The target was a response regulator transcription factor from the Alteromonadaceae, or possibly a single domain of one.

Target sequence: MRILLVDDDPTIIEVFEMHIQHYYKDCFICSATNGIEALEMCRDNTFDLVLTDGKMPKMDGVELSKELKEINYSGVIILLTGYHEMNDGSNLEEFGIAKVLLKPVKLEDVRACIDLVRDKLSSNRQN

The binder was an 89-residue minibinder with the starting sequence: NELDAPAPVEILEYVDRPDYEYINLRIPGRDNLSEDEIEEIAEFLEEEFGIDPEDVEDALDEVKEDEVLFVFLLFKNGELLMYVFIKAR

This is the structural model for those sequences.
Amino acid sequence: MRILLVDDDPTIIEVFEMHIQHYYKDCFICSATNGIEALEMCRDNTFDLVLTDGKMPKMDGVELSKELKEINYSGVIILLTGYHEMNDGSNLEEFGIAKVLLKPVKLEDVRACIDLVRDKLSSNRQN
Amino acid sequence: NELDAPAPVEILEYVDRPDYEYINLRIPGRDNLSEDEIEEIAEFLEEEFGIDPEDVEDALDEVKEDEVLFVFLLFKNGELLMYVFIKAR
């Protein structure tokens, strides 16, 4: 399973990487610090899960998600956001966002998202 | 000024750096806590960190007899960014 972590805060990326690697030895993890870098990586690579922060310089997570939707990207997009974006009633499906996790992020919820994507990949072997 | 944690809660680590802070707490398993202590711990975590008391109680319910609960908390600029419950012996 291939995961892209997108966050402009390297501390957040480091904590996610350590947590995921502890529980999932077979996951391949890449990171990007903004939406432009992430979009370029997605064009060159197939990620099964893109976990992106909502607020980032240059290109934010919603802009990234819209760009990935326009190219029919196969990866599941999950947004990490503050309370204001959730309260606005954003159209997640219109933006290509599968799920939103509110900050402060419970890392068990991140693992649940990974497990759902892994289960989806295992089901595809039935084809 | 420390966290003013209730007595059953042990502060294992408190690292304060210029651009981040993290805290690691140890909480006894449910079998070693009274109902009043569980309520006090849940209220402490909610008041200090905004953690849902139901999540704390659920986490304690999953702790086995010979296990304890660790809570890892990561802050940046005084705001809690993420946390995790870890069950271990």

The site considered here comprised the target's helical residues T11, I12, V15, F16, H19, L107, E108 and R111, together with loop residues D9 and K103 to K106. All structures and changes in binding were computed, not measured. The starting design, which could not be placed reliably on the target, served as the first reference.

Y20R with D55K was likely a setback. Both replacements added positive charge to the binder, on its second strand and second helix respectively. Neither design had a dependable pose, so contacts could not explain the difference, and the reference stayed.

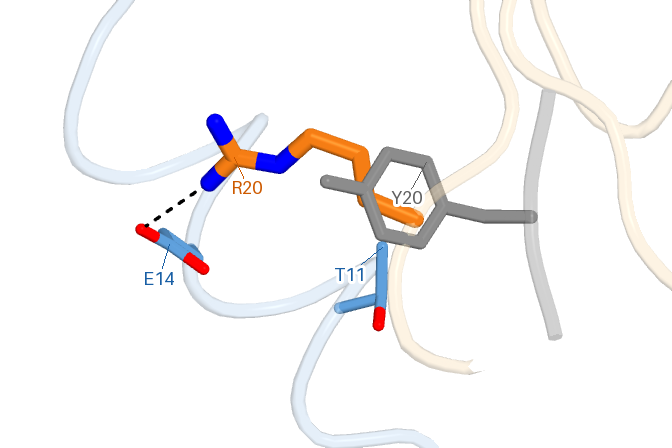
Y20R near target T11 and E14, with the old side chain gray, the new one orange and target residues blue. Here and below, any dashes link polar atoms that lie close in one sampled model; some don't hold up in repeat predictions, and the text doesn't count them.

The binder's fourth strand was changed by Y83F and V84T, and the predicted result was enhanced binding. A well-defined complex appeared. F83 lay against target P104, V105 and K106, and its backbone hydrogen-bonded to those of V105 and L107, much as neighboring strands pair in a sheet. T84 touched target L107 and hydrogen-bonded to E108. Removing a hydroxyl at 83 may have suited a nonpolar contact, while adding one at 84 supplied a partner for the carboxylate. Their shares could not be separated, and both entered the reference.

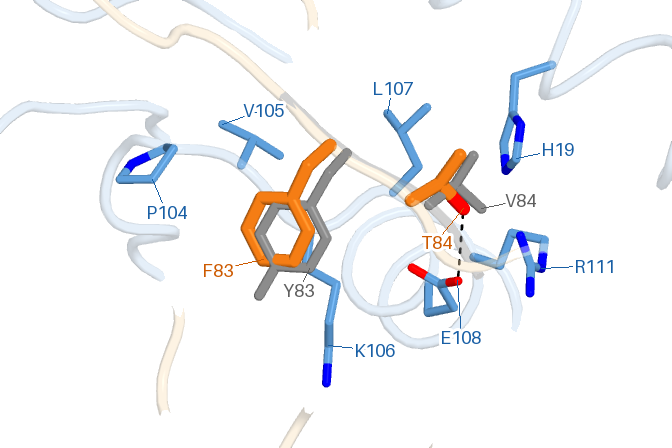
Y83F and V84T with target H19, P104 to E108, and R111.

Bearing L80F and M82E on the same strand, the binder was predicted to bind far less strongly. In the reference, L80 rested on target P104, and M82 lay among I12, V15, F16, V105 and L107. The variant had no reliable pose and was dropped. Burying a carboxylate in that hydrophobic patch would be costly, although the larger ring at 80 may also have interfered.

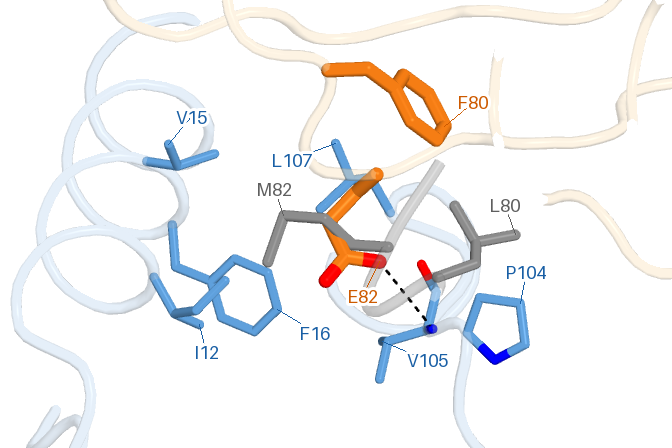
M82E and L80F with target I12, V15, F16, P104, V105 and L107.

The variant with T84K and F85M came out much looser than the reference in the modelling. Its placement became uncertain, and it was set aside. Both original residues had hydrogen-bonded to target E108, F85 through its backbone. Lysine could in principle pair with glutamate, but a long, flexible chain was perhaps a poor substitute for compact threonine beside L107.

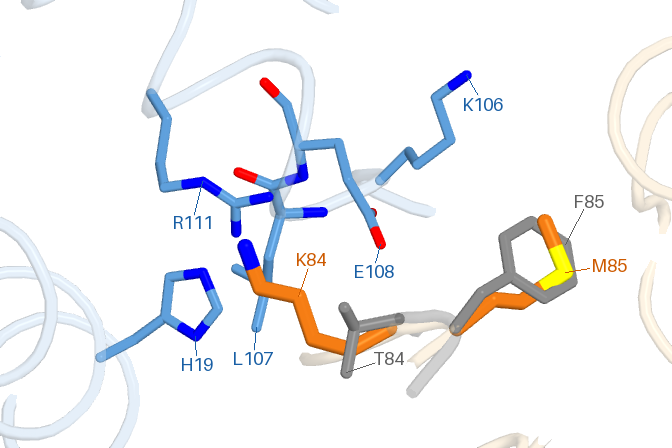
T84K and F85M, overlaid on the earlier pose, with target H19, K106, L107, E108 and R111.

D55A with K76E was likely a severe setback. Binder D55 had formed a salt bridge with target K106, and K76, on the third strand, another with target D9. Alanine removed one charge, while glutamate reversed the other and would be expected to repel D9. No convincing complex remained, and neither replacement was kept.

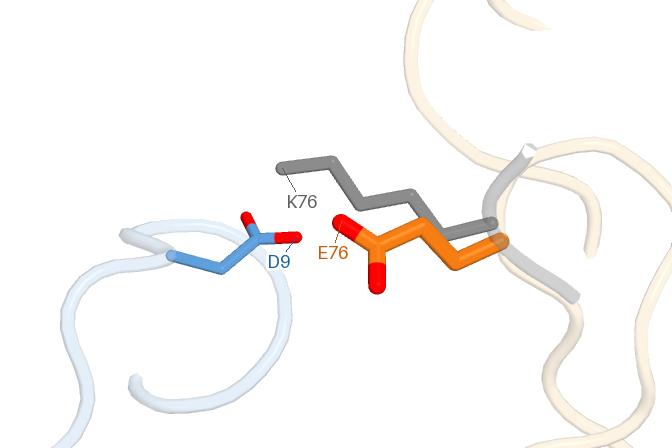
K76E beside target D9.

When the binder was changed by L81V and M82Q, a large impairment was predicted. L81 had touched target I12 and made a backbone hydrogen bond with V105. Valine shortened its reach, and glutamine, though similar to methionine in length, offered a polar amide to the hydrophobic patch. Either could explain the loss of a defined pose. The reference stood.

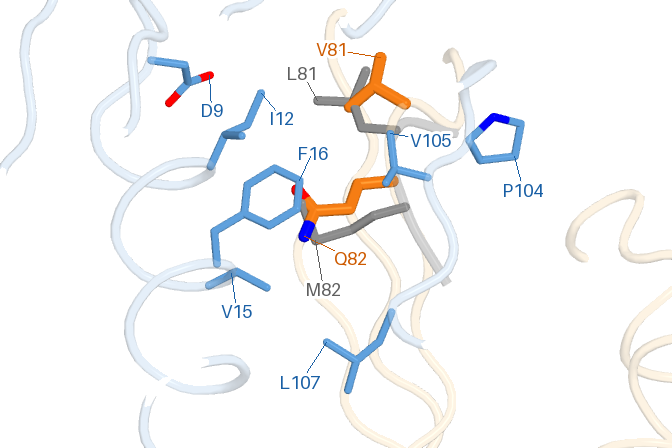
M82Q and L81V with target D9, I12, V15, F16, P104, V105 and L107.

Carrying F49D and L80D, the binder was expected to hold the target much more weakly. It could no longer be positioned with confidence and was discarded. Aspartate at 80 was an unlikely match for the nonpolar ring of target P104. F49, in the first helix, had no lasting target contact, but a charge there could have disturbed the binder's own fold.

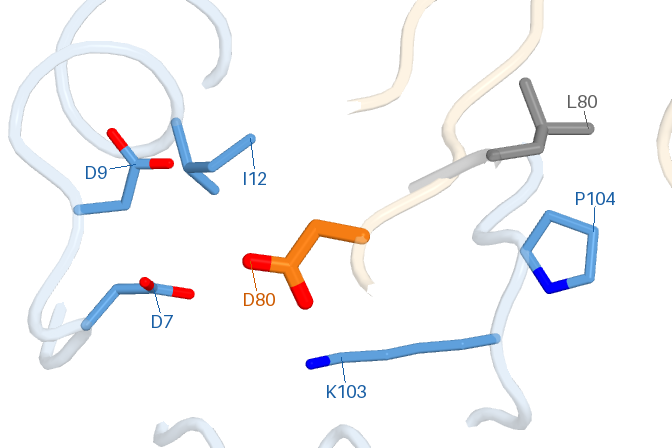
L80D, overlaid on the earlier pose, with target D7, D9, I12, K103 and P104.

With N1S and L81M, the binder was likely tighter than the reference. M81 preserved the contact with target I12 and the backbone bond to V105, and also reached K103. Its longer, unbranched chain plausibly lay along the aliphatic part of that lysine. Position 1 had no sustained target contact in either form, making M81 the more apparent cause, though not a proven one. Both were carried forward.

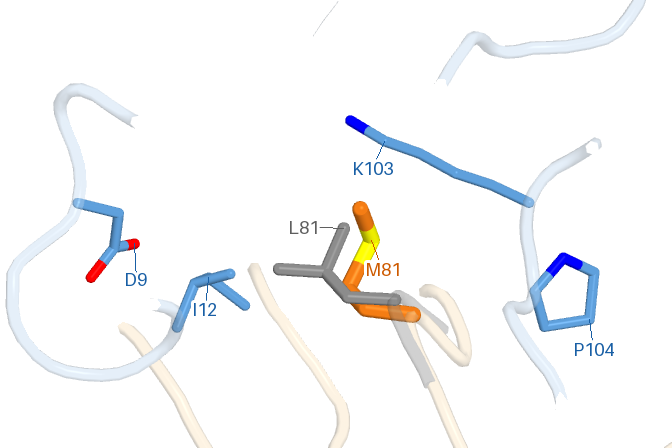
L81M with target D9, I12, K103 and P104.

D16K with D66G was likely an improvement. Neither position, on the binder's first strand and in a loop, touched the target consistently before or after. Reduced negative charge or greater loop freedom might have mattered, but the contacts offered no explanation. This variant became the reference.

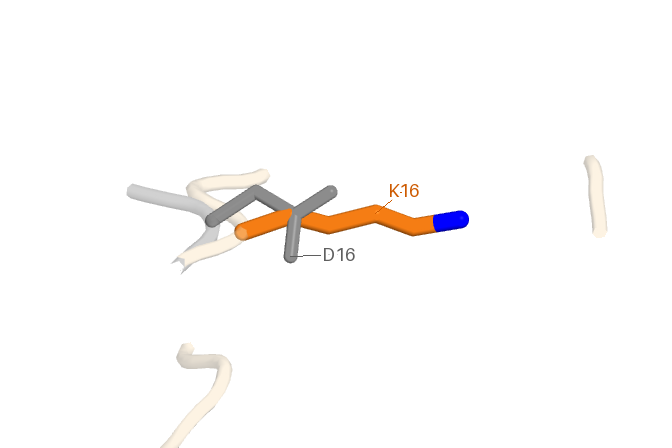
D16K, with no target residue close enough to be drawn.

The binder was next changed by K76S and L80M, and computed binding fell sharply. Serine was short and uncharged, unable to reproduce the salt bridge with target D9. Methionine kept position 80 hydrophobic but altered the shape presented to P104. The pose became unreliable, and the pair was rejected.

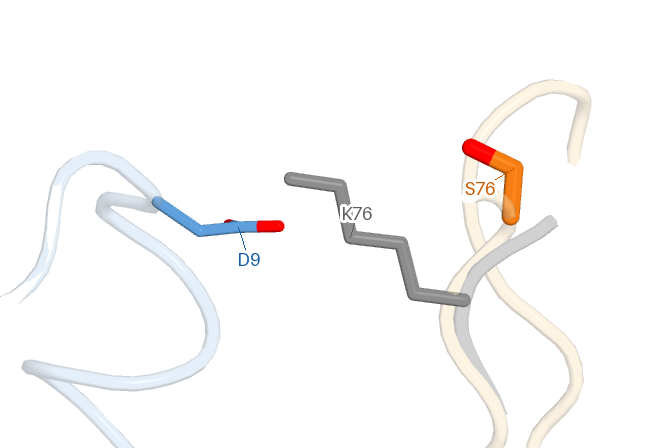
K76S, overlaid on the earlier pose, beside target D9.

Bearing D55E and F83M, the binder was predicted to bind far more weakly. Glutamate preserved the charge facing target K106 but lengthened the side chain, while methionine replaced the flat ring that had covered P104 to K106. The lack of a credible pose suggested that charge and hydrophobicity alone were not enough, and that shape mattered at one or both positions. Neither was retained.

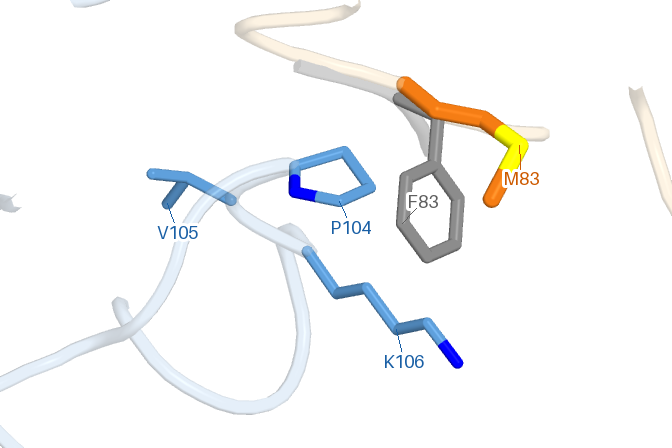
F83M with target P104, V105 and K106.

The variant with M82L and F85Y was likely much looser than the reference. It too lacked a settled pose and was dropped. Branched leucine may have fitted the patch around target F16 less well than pliable methionine. Tyrosine could still have made the backbone bond from position 85 to E108, so that contact gave no obvious reason for its added hydroxyl to matter.

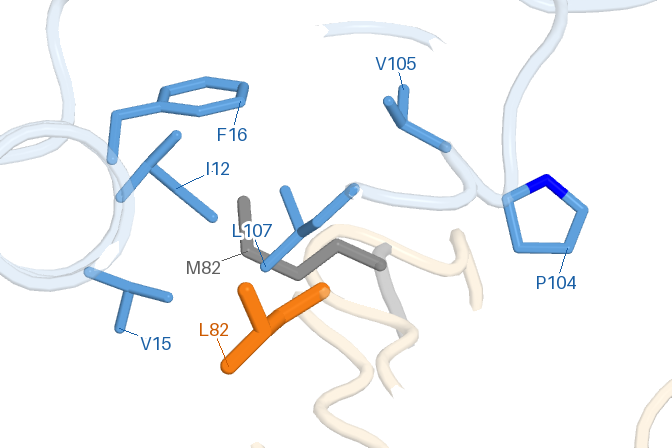
M82L, overlaid on the earlier pose, with target I12, V15, F16, P104, V105 and L107.

K76R with F83P was likely a major setback. Proline lacks the amide hydrogen used in strand pairing and constrains the backbone, so it was poorly suited to a position bonded to target V105 and L107. It also removed the aromatic ring. With no trustworthy pose, whether arginine could serve target D9 remained open. The reference was unchanged.

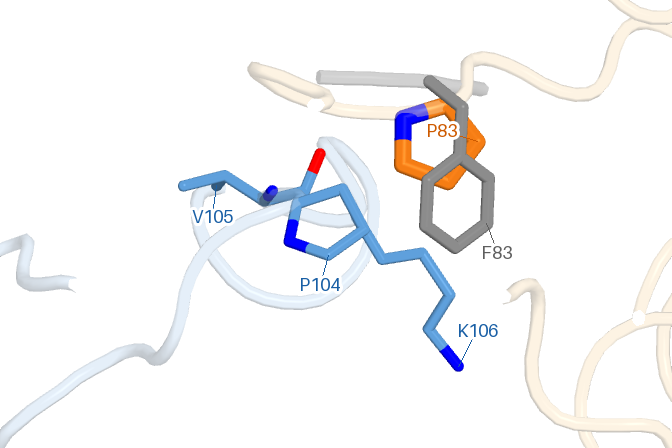
F83P, overlaid on the earlier pose, with target P104, V105 and K106.

Changing the binder by D55E and L80Y brought a steep predicted decline in binding. The complex lost its definition, and the variant was abandoned. Tyrosine may have been too bulky against target P104, where aromatic, acidic and unbranched replacements had all accompanied losses. However, the longer glutamate opposite K106 could also have been responsible.

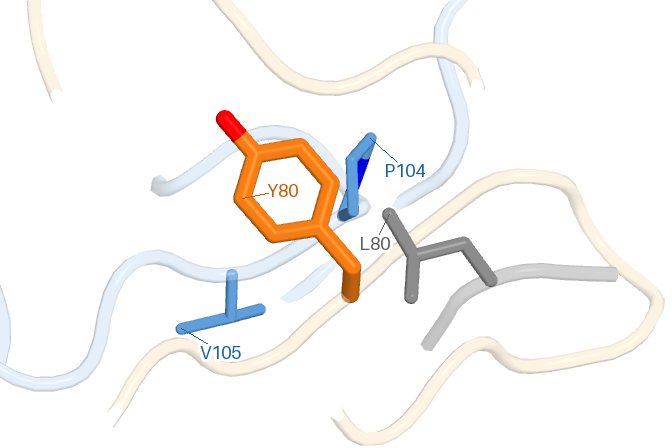
L80Y, overlaid on the earlier pose, with target P104 and V105.

With K76F and F83M, the binder was expected to bind much less strongly. Phenylalanine at 76 could not form the salt bridge with target D9, and methionine at 83 again withdrew the ring from the target's loop. No dependable placement emerged, and both were discarded. F83M had now appeared in two large losses, though never alone.

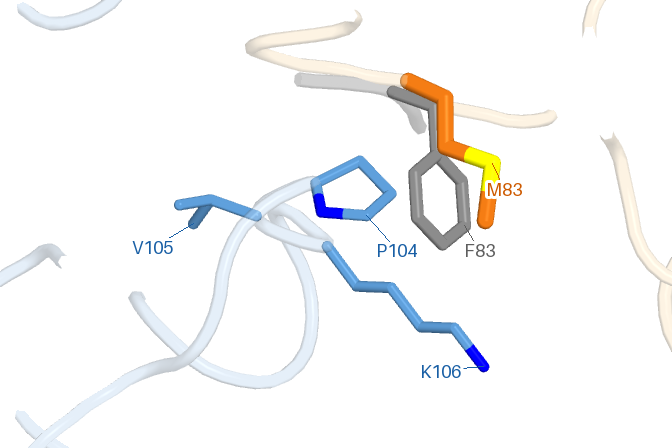
F83M beside target P104, V105 and K106.

The variant with F72E and M81V was likely far looser than the reference. Here the contacts could still be traced. V81 kept target K103 and the backbone bond to V105 but lost I12, and E72, on the third strand, lost the glancing contact F72 had made with V15. Binder L74 also left target T11, and the salt bridge from K76 to D9 disappeared. The shorter side chain or the new charge may have shifted the binder away from that helix. The pair was not kept.

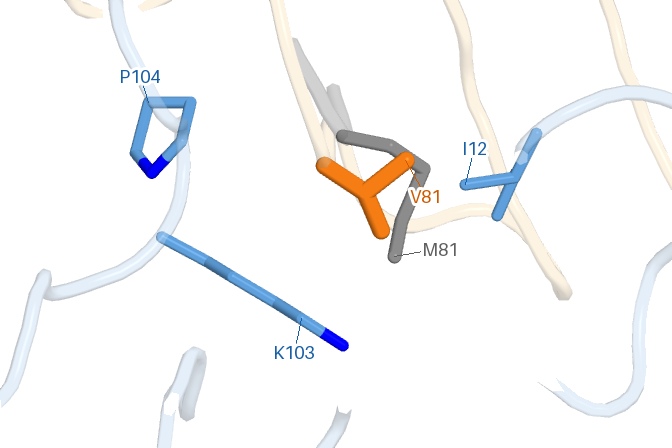
M81V with target I12, K103 and P104.

Y20I with F83L was likely a large setback. Binder Y20 had rested against target T11, and F83 against P104 to K106. Each replacement exchanged a broad ring for a smaller, branched chain, probably reducing the surface available for packing. The pose became doubtful, and the reference stayed.

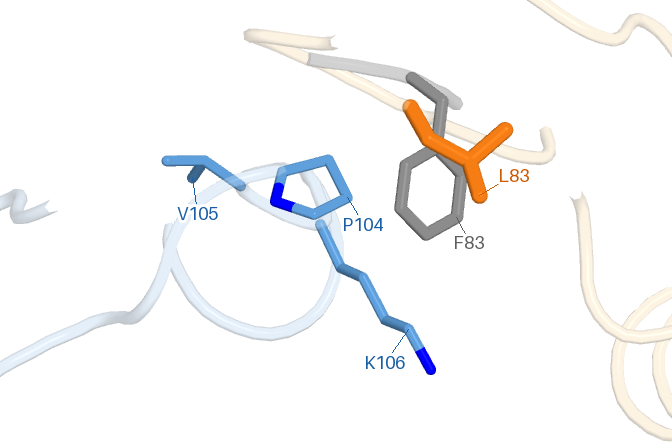
F83L with target P104, V105 and K106.

The binder was changed by E13L and F75V, on its first and third strands, and enhanced binding was predicted. Neither position had a persistent target contact before or after. Elsewhere, binder Y20 gained packing and a hydrogen bond with target D9. K76 stopped packing against D9 while keeping its salt bridge, and M82 lost touch with V105. A small adjustment of the binder's sheet was a possible cause. Both replacements joined the reference.

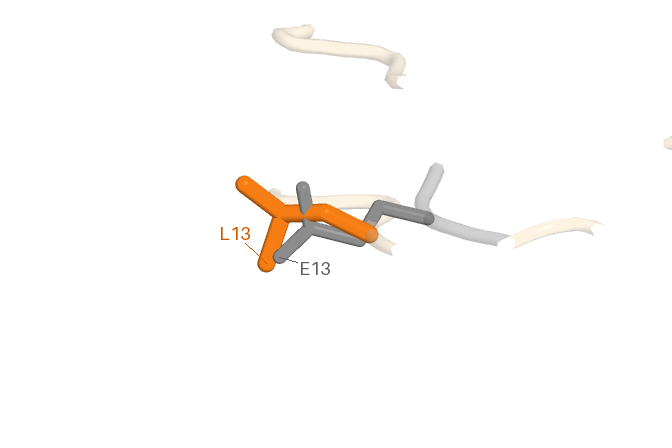
E13L, with no target residue near enough to be shown.

Bearing P8A and Y22F, the binder was predicted to bind more strongly. Position 8, in a loop, remained without regular target contact. On the second strand, Y22 had packed against target T11, whereas F22 only grazed it. The contacts therefore did not account for the gain, and both replacements were adopted.

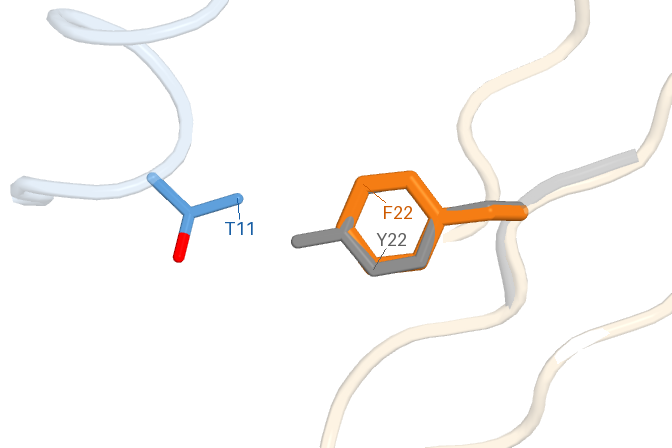
Y22F beside target T11.

This variant was the best overall, with a confidently modelled interface and predicted binding far better than at the start. It carried N1S, P8A, E13L, D16K, Y22F, D66G, F75V, L81M, Y83F and V84T.

Final sequence: SELDAPAAVEILLYVKRPDYEFINLRIPGRDNLSEDEIEEIAEFLEEEFGIDPEDVEDALDEVKEGEVLFVFLLVKNGELMMFTFIKAR

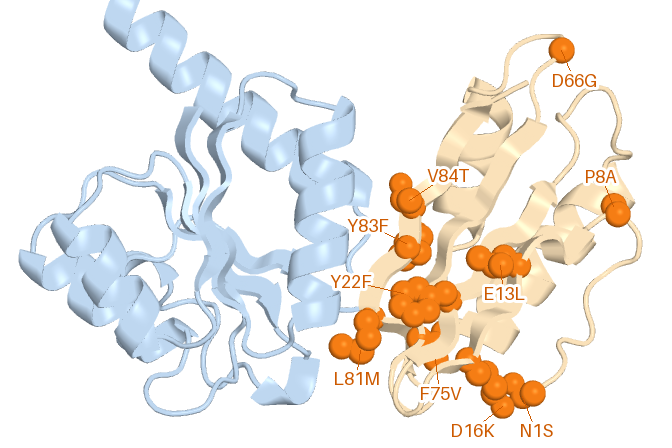
The final complex, with the target pale blue, the binder pale orange and side chains differing from the start as orange spheres.

The predictions favored a binder strand running along target K103 to E108, held by backbone hydrogen bonds from binder positions 81, 83 and 85. Its preferred side chains were leucine at 80 against P104, methionine at 81 reaching I12 and K103, and methionine at 82 against I12, V15, F16 and L107. Phenylalanine at 83 covered P104 to K106, while threonine at 84 touched H19 and L107 and hydrogen-bonded to E108. Around this strand, the favored design paired a short acidic residue at 55 with target K106 and lysine at 76 with D9. Binder Y20 engaged D9 and T11, and L74 rested on V15.

The predictions disfavored polar or charged residues at 80 and 82, aromatic bulk at 80, valine at 81, loss of the ring at 83, lysine at 84 and removal of either salt bridge. Even conservative exchanges at these contacts often accompanied large losses, whereas several gains involved positions with little target contact. Because replacements always came in pairs, each individual preference remained an inference.